The target is a GFA family protein from Paracoccaceae, possibly just one domain of it.

Target sequence: MRELPEFSGRCQCGAVKYSVSAGFGKANVCFCNMCKRATGSEVPSFISVPRERVTWYGTPAVYSSSDIATRGFCAKCGTPLYYAGNDSDTWGLAAGTADVSISPDVVFYYNQHPEWLASLDDLPRPDFEASACSGDDQSA

Starting nanobody, numbered sequentially along the chain: QVQLQESGGGLVQAGGSLRLSCAASGNISSNKVMGWYRQAPGKEREFVAGIARTKTLYADSVKGRFTISRDNAKNTVYLQMNSLKPEDTAVYYCAAEKDPWFNFYWGQGTQVTVSS

The two are predicted to dock like this:
């Protein structure tokens, strides 16, 4: 648990945005297979905030991922935006969509983490003048 | 399952004070959040105050007037509301952190009415 600042976020194309008022919150990493598939990431992470603190601009598309949960994404660009239990009090906002970096408080399904994560700091870092994603919009 | 029971609401004149209490039916770890939300007619529920261990957080609209406190031995959280204004009129809900996904247990609510 900790105080989170006010922050905002969006999908890549900007069709869906959100703002979050300041308050208590939590952040997590979840290594379960469903979270990996839903995000396309081996290190899925989320920021959990009470629903009333989030204002949405634009409407996420919704996938009923189980009998008890839905996942939101941008229908235009495909960006994963949230996880939400049907009866949950919170949005689990996909951390990569947020304009702030919030350190995780908890890890779920740790035994399924990728082994390479322990060596992340040892990977070579190319010395490029241009971004490897130079064909993408880097302005946001 | 934890159940939360609020008490201490009522009718009070502007400038007055009230103290709300919320008792939990089971242990809530001291590092888990307990707090207060409120909902006025026709408005969305809003955060009022929260406490975890020694850290407190208040909505800007109540800073300096409301004080949250917690008795961990009694699993009880309190909201001392001073200098009450008509705009503080709402149903006040107690909330307690339930799980690592930051879901909450919720109380039934207690009505606070501040007359001018």
């Amino acid at each position: 648990m900790r105080e989170l600042p006010e922050f905002s976020g969006r999908c890549q194309c900007g069709a869906v945005k959100y703002s979050v008022s300041a308050g208590f919150g939590k952040a997590n990493v979840c290594f379960c297979n469903m979270c990996k598939r839903a995000t396309g990431s081996e290190v899925p992470s989320f920021i959990s905030v009470p629903r009333e603190r989030v204002t949405w601009y634009g409407t996420p598309a919704v996938y009923s991922s189980s009998d008890i949960a839905t996942r939101g994404f941008c229908a235009k660009c495909g960006t994963p935006l949230y996880y939400a239990g049907n009866d949950s009090d919170t949005w689990g906002l996909a951390a990569g969509t947020a304009d702030v970096s919030i350190s995780p408080d908890v890890v779920f399904y740790y035994n399924q983490h990728p082994e390479w994560l322990a060596s992340l700091d040892d990977l070579p870092r190319p010395d490029f003048e241009a971004s490897a994603c130079s064909g993408d919009d880097q302005s946001a | 399952q934890v159940q939360l029971q609020e008490s201490g609401g009522g009718l009070v004149q502007a400038g007055g004070s009230l103290r709300l209490s919320c008792a939990a039916s089971g242990n809530i770890s001291s590092n888990k959040v307990m707090g207060w939300y409120r909902q006025a007619p026709g408005k969305e529920r809003e955060f009022v105050a929260g406490i975890a261990r020694t850290k407190t957080l208040y909505a800007d609209s109540v800073k300096g007037r409301f004080t949250i406190s917690r008795d961990n031995a009694k699993n009880t959280v309190y909201l001392q509301m001073n200098s009450l204004k008509p705009e503080d009129t709402a149903v006040y809900y107690c909330a307690a952190e339930k799980d690592p996904w930051f879901n909450f247990y919720w109380g039934q609510g207690t009505q606070v009415t501040v007359s001018s």

All structures and binding outcomes here come from a computational model, and none has been measured in the laboratory.

The first step makes the substitution F102Y in the binder's CDR3. The starting design has no reliably modelled position on the target, so Phe102 has no known partners. The model says F102Y weakens the interface. The variant cannot be placed either, leaving no contacts to explain the result, and the start remains the working design.

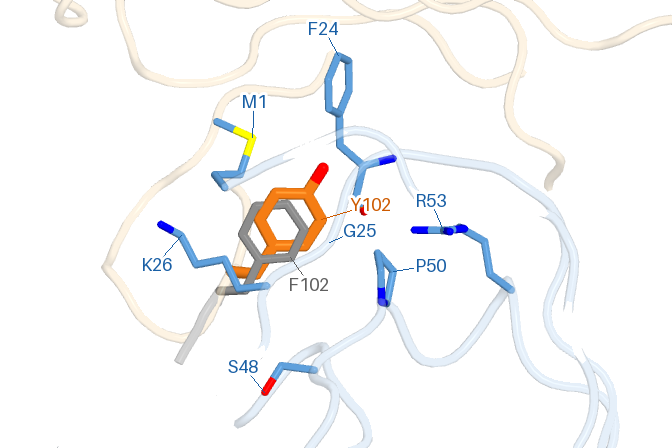
F102Y near the target's Phe24, Lys26 and Pro50, with the old side chain gray, the new one orange and target residues blue. Here and below, any dashes link polar atoms that lie close in one sampled model; only those that persist from model to model count as bonds in the text.

The next step pairs P100E with W101R, at CDR3 positions that likewise have no established contacts. Together they are predicted to raise affinity, and both enter the working design. The binder now takes a definite position. Glu100 forms a salt bridge with the target's Lys26 and lies against Val106 and Phe108, while Arg101 rests on Phe108 and hydrogen-bonds through its backbone to Thr90. Charge pairing may help anchor the loop, though neither substitution can be credited alone.

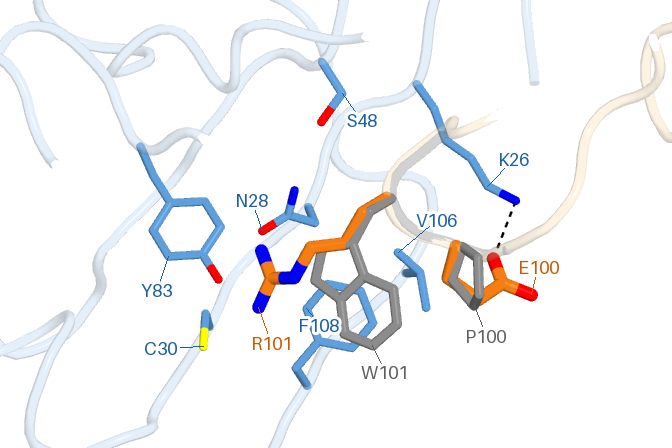
P100E and W101R with the target's Lys26, Val106 and Phe108.

F102Y returns in this new setting, where Phe102 sits among the target's Met1, Phe24, Gly25, Lys26, Ser48, Pro50 and Thr90. The substitution reduces predicted affinity and is dropped. The model can no longer place the binder, perhaps because this snug arrangement leaves little room for a hydroxyl.

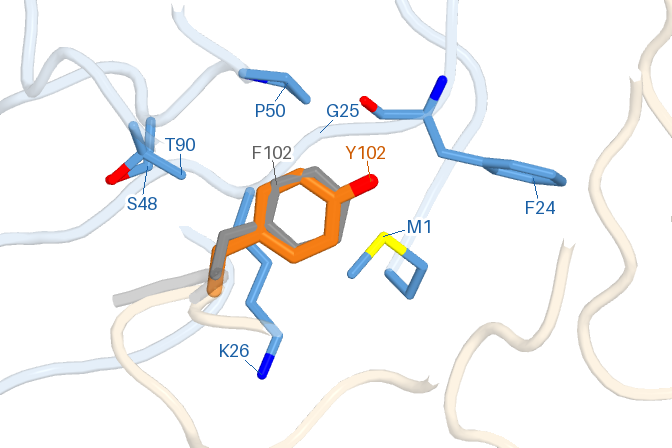
F102Y among the target's Met1, Phe24, Ser48 and Thr90.

N103L replaces a CDR3 asparagine that touches the target's Ser88 and hydrogen-bonds to the backbone of Asp89. Compared with the working design, it is predicted to reduce affinity greatly, and Asn103 stays. No dependable binding mode remains. Leucine is similar in size but cannot make that hydrogen bond, which probably matters against this polar loop.

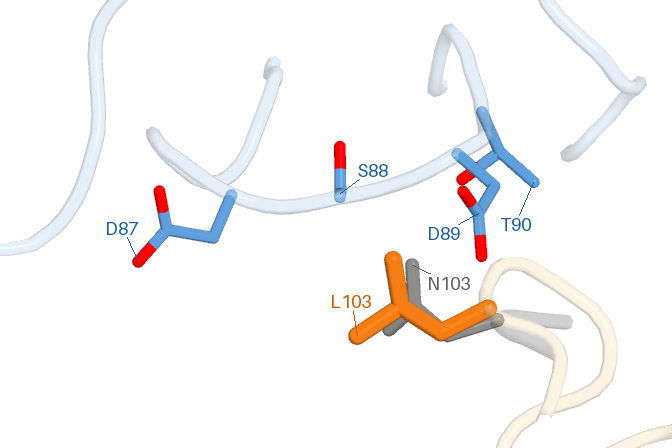
N103L, laid onto the earlier design's pose, beside the target's Ser88 and Asp89.

R101W and F104L come next. Arg101 meets the target's Thr90 and Phe108, while Phe104, also in CDR3, lies against Asp89 and bonds to it through the backbone. The model says the pair weakens the interface severely, so neither is kept. The binder's placement becomes uncertain. Both backbones could still form hydrogen bonds, so side-chain fit is a plausible cause, at either position.

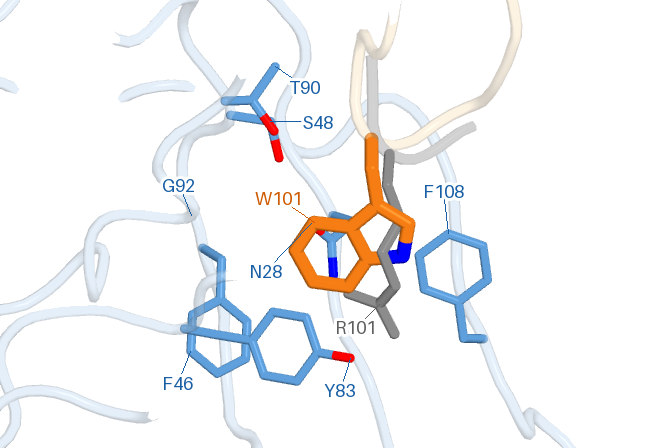
R101W near the target's Tyr83, Thr90 and Phe108.

The following step combines R53G, at a CDR2 residue with no persistent target contact, and F104R, at the phenylalanine beside the target's Asp89. Predicted affinity rises, and both are carried forward. Gly53 makes no lasting contact either. Arg104, however, touches Pro50, forms salt bridges with Glu52 and Asp89, and hydrogen-bonds to the Asp89 backbone. A positive charge between acidic residues is the likely benefit, although R53G may contribute. Some packing is lost elsewhere: the binder's Tyr37, Phe102 and Trp106 no longer rest on the target's Glu52, Ser48 and Asp89, respectively.

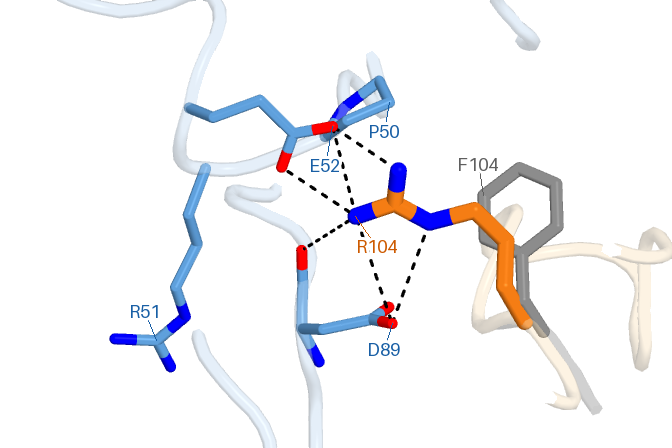
F104R with the target's Pro50, Glu52 and Asp89.

E97T and R104N alter charged CDR3 residues. Glu97 touches the target's Met1 and pairs with Lys26, and Arg104 pairs with Glu52 and Asp89. These substitutions sharply reduce predicted affinity and are discarded. The model finds no convincing complex, plausibly because short, neutral side chains cannot replace the salt bridges.

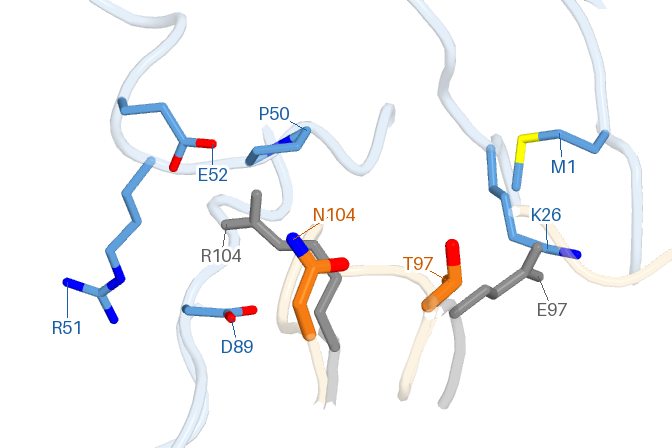
E97T and R104N, laid onto the earlier design's pose, near the target's Lys26, Glu52 and Asp89.

L57F changes a CDR2 leucine lying against the target's Glu3, Gly23 and Phe24, while E100P replaces the glutamate that meets Lys26, Val106 and Phe108. Against the working design, the pair is predicted to bind far more weakly and is set aside. The binder loses its defined position. Proline removes a charge and constrains the loop, and phenylalanine may be too bulky, but these effects cannot be separated.

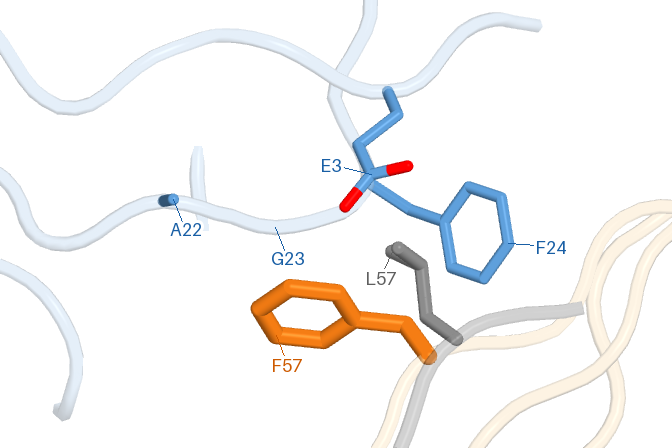
L57F beside the target's Glu3, Gly23 and Phe24.

F102Y is tried again, now with Gly53 and Arg104 present and with Phe102 touching the target's Met1, Phe24, Gly25, Lys26 and Pro50. The model says it strengthens the interface, and Tyr102 joins the working design. The ring keeps those neighbours except Lys26 and gains no hydrogen bond, so the contacts do not explain the improvement. Possibly the loop has shifted enough to accommodate the hydroxyl. A substitution's effect can evidently depend on the surrounding sequence.

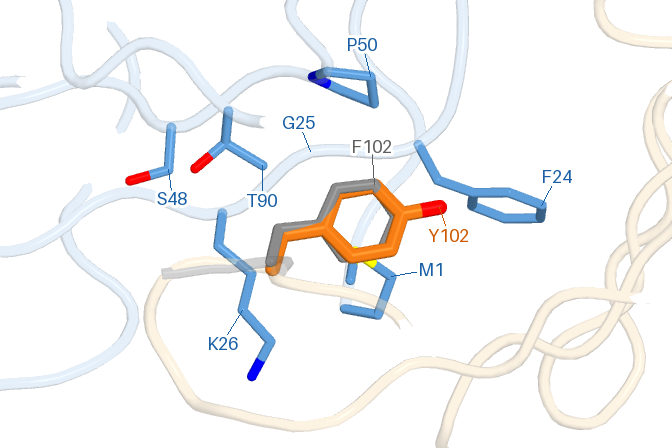
F102Y with the target's Met1, Phe24, Gly25 and Pro50.

R101Q and Y102I change adjacent residues. Arg101 currently lies against the target's Tyr83 and Phe108 and bonds to Thr90, while Tyr102 covers Met1, Phe24, Gly25 and Pro50. Predicted affinity falls steeply, and both originals stay. The complex is no longer modelled reliably. Glutamine lacks arginine's reach and its charge, which suits aromatic neighbours, and branched isoleucine may substitute poorly for a flat ring.

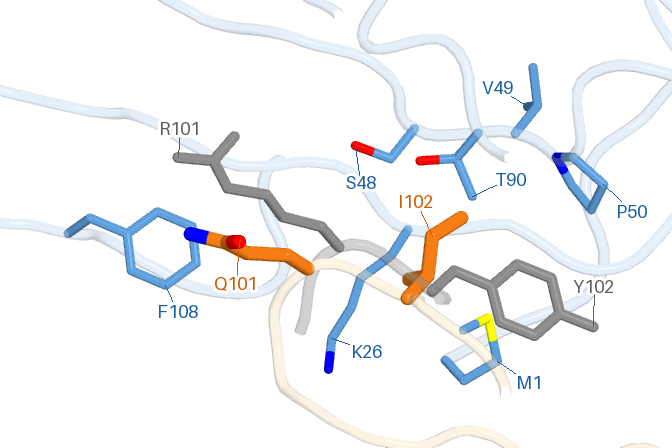
R101Q and Y102I near the target's Met1, Pro50, Thr90 and Phe108.

E100Y and R104H replace the binder's partners for the target's Lys26 and for Glu52 and Asp89. The substitutions greatly reduce predicted affinity and are not adopted. The binder has no clear placement. Tyrosine is neutral, and histidine is short and mostly uncharged, so lost charge pairing is a reasonable explanation.

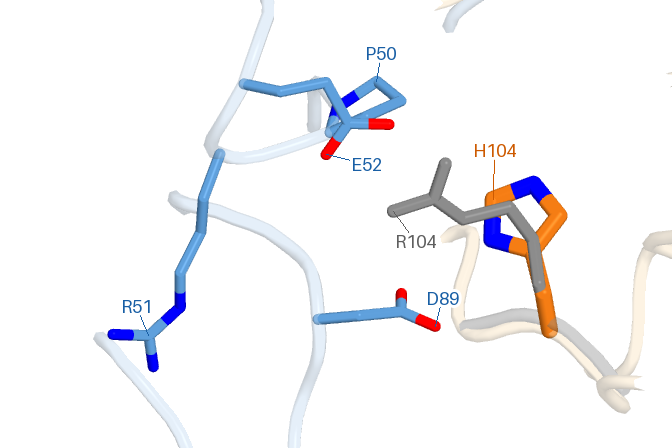
R104H near the target's Pro50, Glu52 and Asp89.

E100W and Y102I act on the glutamate paired with the target's Lys26 and the tyrosine beside Phe24 and Pro50. Relative to the working design, they are predicted to lower affinity substantially, and neither is retained. Again no trustworthy complex emerges. Every replacement of Glu100 has fared badly, consistent with a need for its charge, but each came with another substitution.

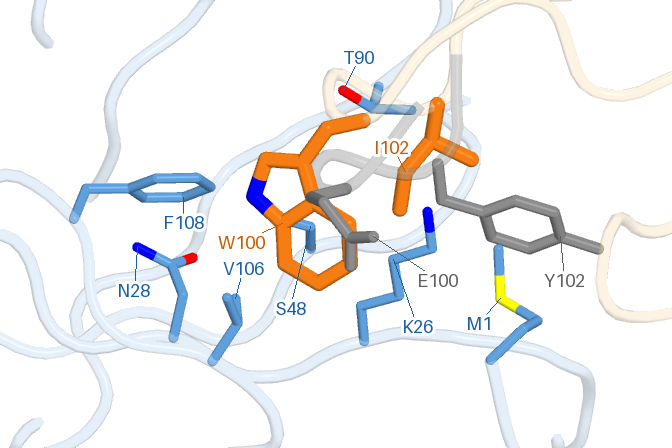
E100W and Y102I near the target's Met1, Lys26, Val106 and Phe108.

L57D and D99Y follow. Leu57 rests on the target's Glu3, Gly23 and Phe24, whereas Asp99 in CDR3 only grazes Lys26. The model says the pair badly weakens the interface, so it is dropped. The binding mode becomes undefined. Asp57 would put a negative charge beside Glu3 and give up hydrophobic packing, though a bulky Tyr99 could also disturb the loop.

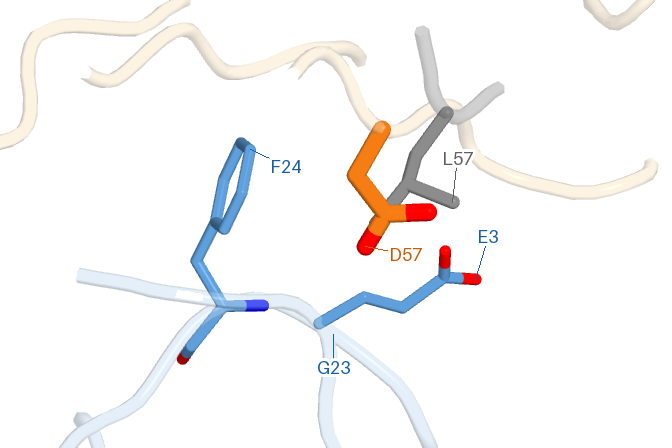
L57D beside the target's Glu3, Gly23 and Phe24.

K55V and T56I are both in CDR2, where Lys55 just brushes the target's Phe24 and Thr56 has no lasting contact. They raise predicted affinity and enter the working design. Val55 now sits against Phe24, while Ile56 makes no regular contact. A compact hydrophobic group probably suits that ring better than lysine does, although an indirect effect of Ile56 is possible.

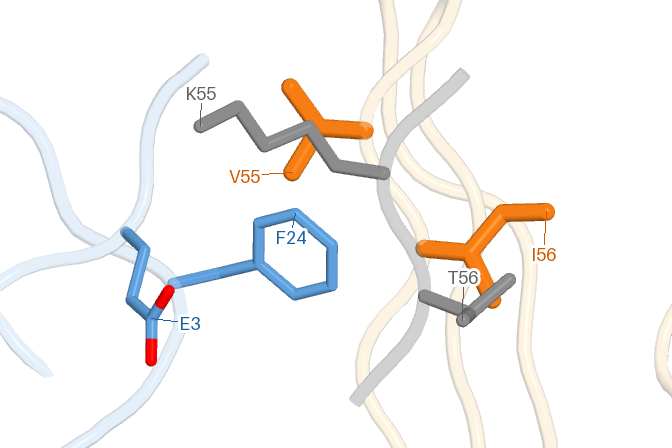
K55V and T56I with the target's Glu3 and Phe24.

Y102F and R104L change the ring on the target's Met1, Phe24, Gly25 and Pro50, and the arginine between Glu52 and Asp89. The substitutions reduce predicted affinity markedly and are discarded. Phe102 keeps much of the packing, exchanging Met1 for Lys26, but Leu104 scarcely reaches Asp89. The binder's Tyr37 gains a hydrogen bond to the target's Glu52, apparently too little compensation. Since Phe102 was workable earlier, the missing salt bridges are the likelier main cause.

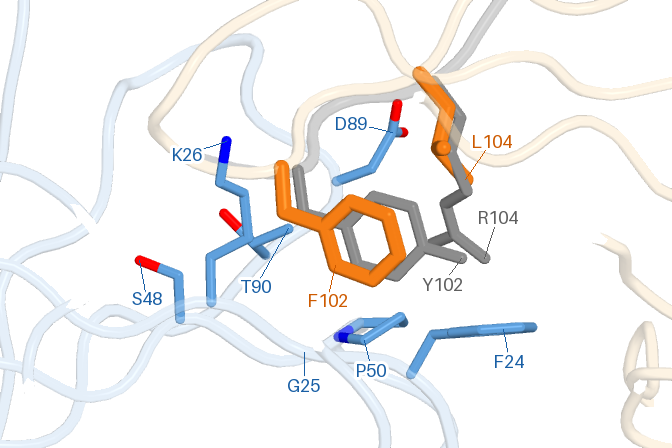
Y102F and R104L near the target's Phe24, Pro50 and Asp89.

Y102W and R104H revisit the same residues, with the same target partners. Compared with the working design, they are predicted to bind much more weakly and are left out. The model cannot settle on a complex. Tryptophan may crowd the site while histidine fails to span the acidic residues.

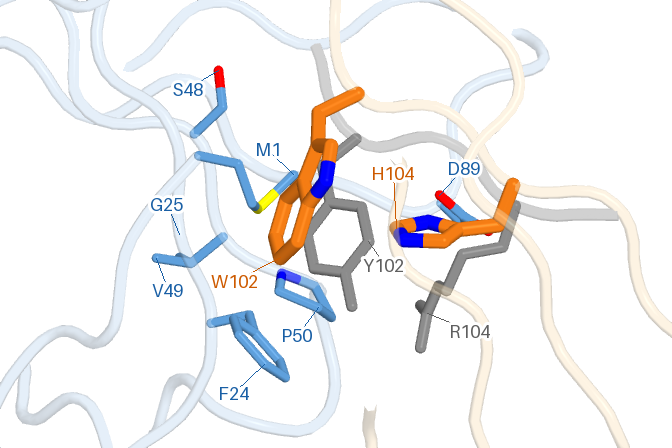
Y102W and R104H near the target's Phe24, Pro50 and Asp89.

Y102S, on its own, removes the ring that covers the target's Met1, Phe24, Gly25 and Pro50. The model says it weakens the interface, so Tyr102 stays. Ser102 touches Met1 and Ser48 and hydrogen-bonds to the backbones of Lys26 and Ser48, while the binder's Glu97 gains a bond to the target's Met1 backbone. These polar contacts seem worth less than the lost aromatic packing.

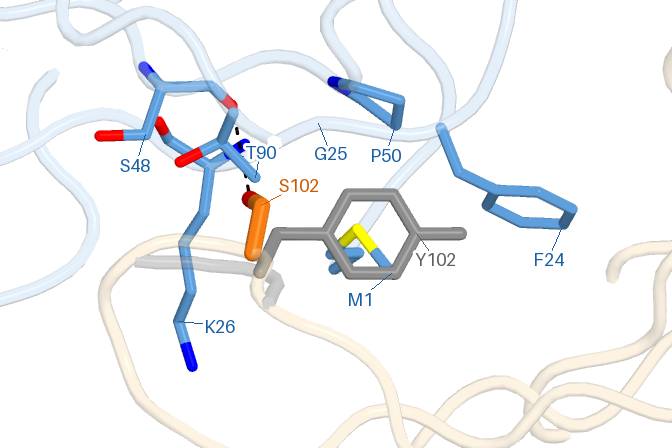
Y102S among the target's Met1, Phe24, Lys26 and Ser48.

N31L changes a CDR1 residue in faint contact with the target's Met1, and N103D changes the asparagine that meets Ser88 and the Asp89 backbone. Predicted affinity drops sharply, and neither is kept. No reliable placement survives. Like leucine earlier, Asp103 cannot donate a side-chain hydrogen bond, and it may also repel Asp89, though N31L could share responsibility.

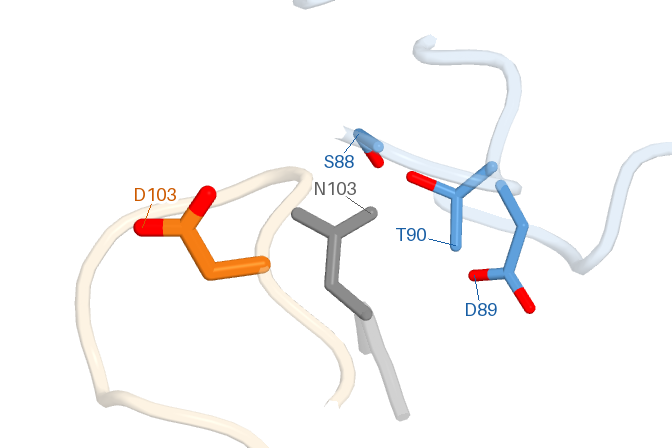
N103D beside the target's Ser88, Asp89 and Thr90.

The best design overall carries R53G, K55V, T56I, P100E, W101R, F102Y and F104R. It is predicted to bind far better than the start, with a confidently modelled interface.

Final sequence: QVQLQESGGGLVQAGGSLRLSCAASGNISSNKVMGWYRQAPGKEREFVAGIAGTVILYADSVKGRFTISRDNAKNTVYLQMNSLKPEDTAVYYCAAEKDERYNRYWGQGTQVTVSS

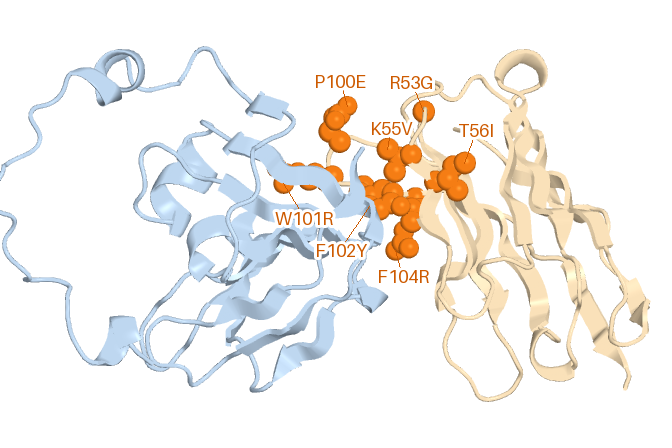
The whole final complex, with the target pale blue, the binder pale orange and side chains that differ from the start as orange spheres.

For this target, the predictions favor hydrophobic packing flanked by matched charges. The binder's Val33, Phe47, Ala52, Val55 and Leu57 gather around the target's Phe24, joined by an aromatic ring at binder position 102, preferably tyrosine once Gly53 and Arg104 are present. Acidic side chains at binder positions 97 and 100 pair with the target's Lys26, and Arg101 lies along the target's Tyr83 and Phe108. The binder's Arg104 supplies a long, positive side chain for the target's Glu52 and Asp89, with the binder's Asn103 and Trp106 adding hydrogen bonds to Asp89.

The predictions disfavor losing the hydrogen-bond donor at binder position 103 or shrinking position 102 to serine. Less certainly, since the evidence comes from paired substitutions, they argue against neutralizing positions 97, 100, 101 or 104, putting isoleucine or tryptophan at 102, and placing an acidic or bulkier residue at 57.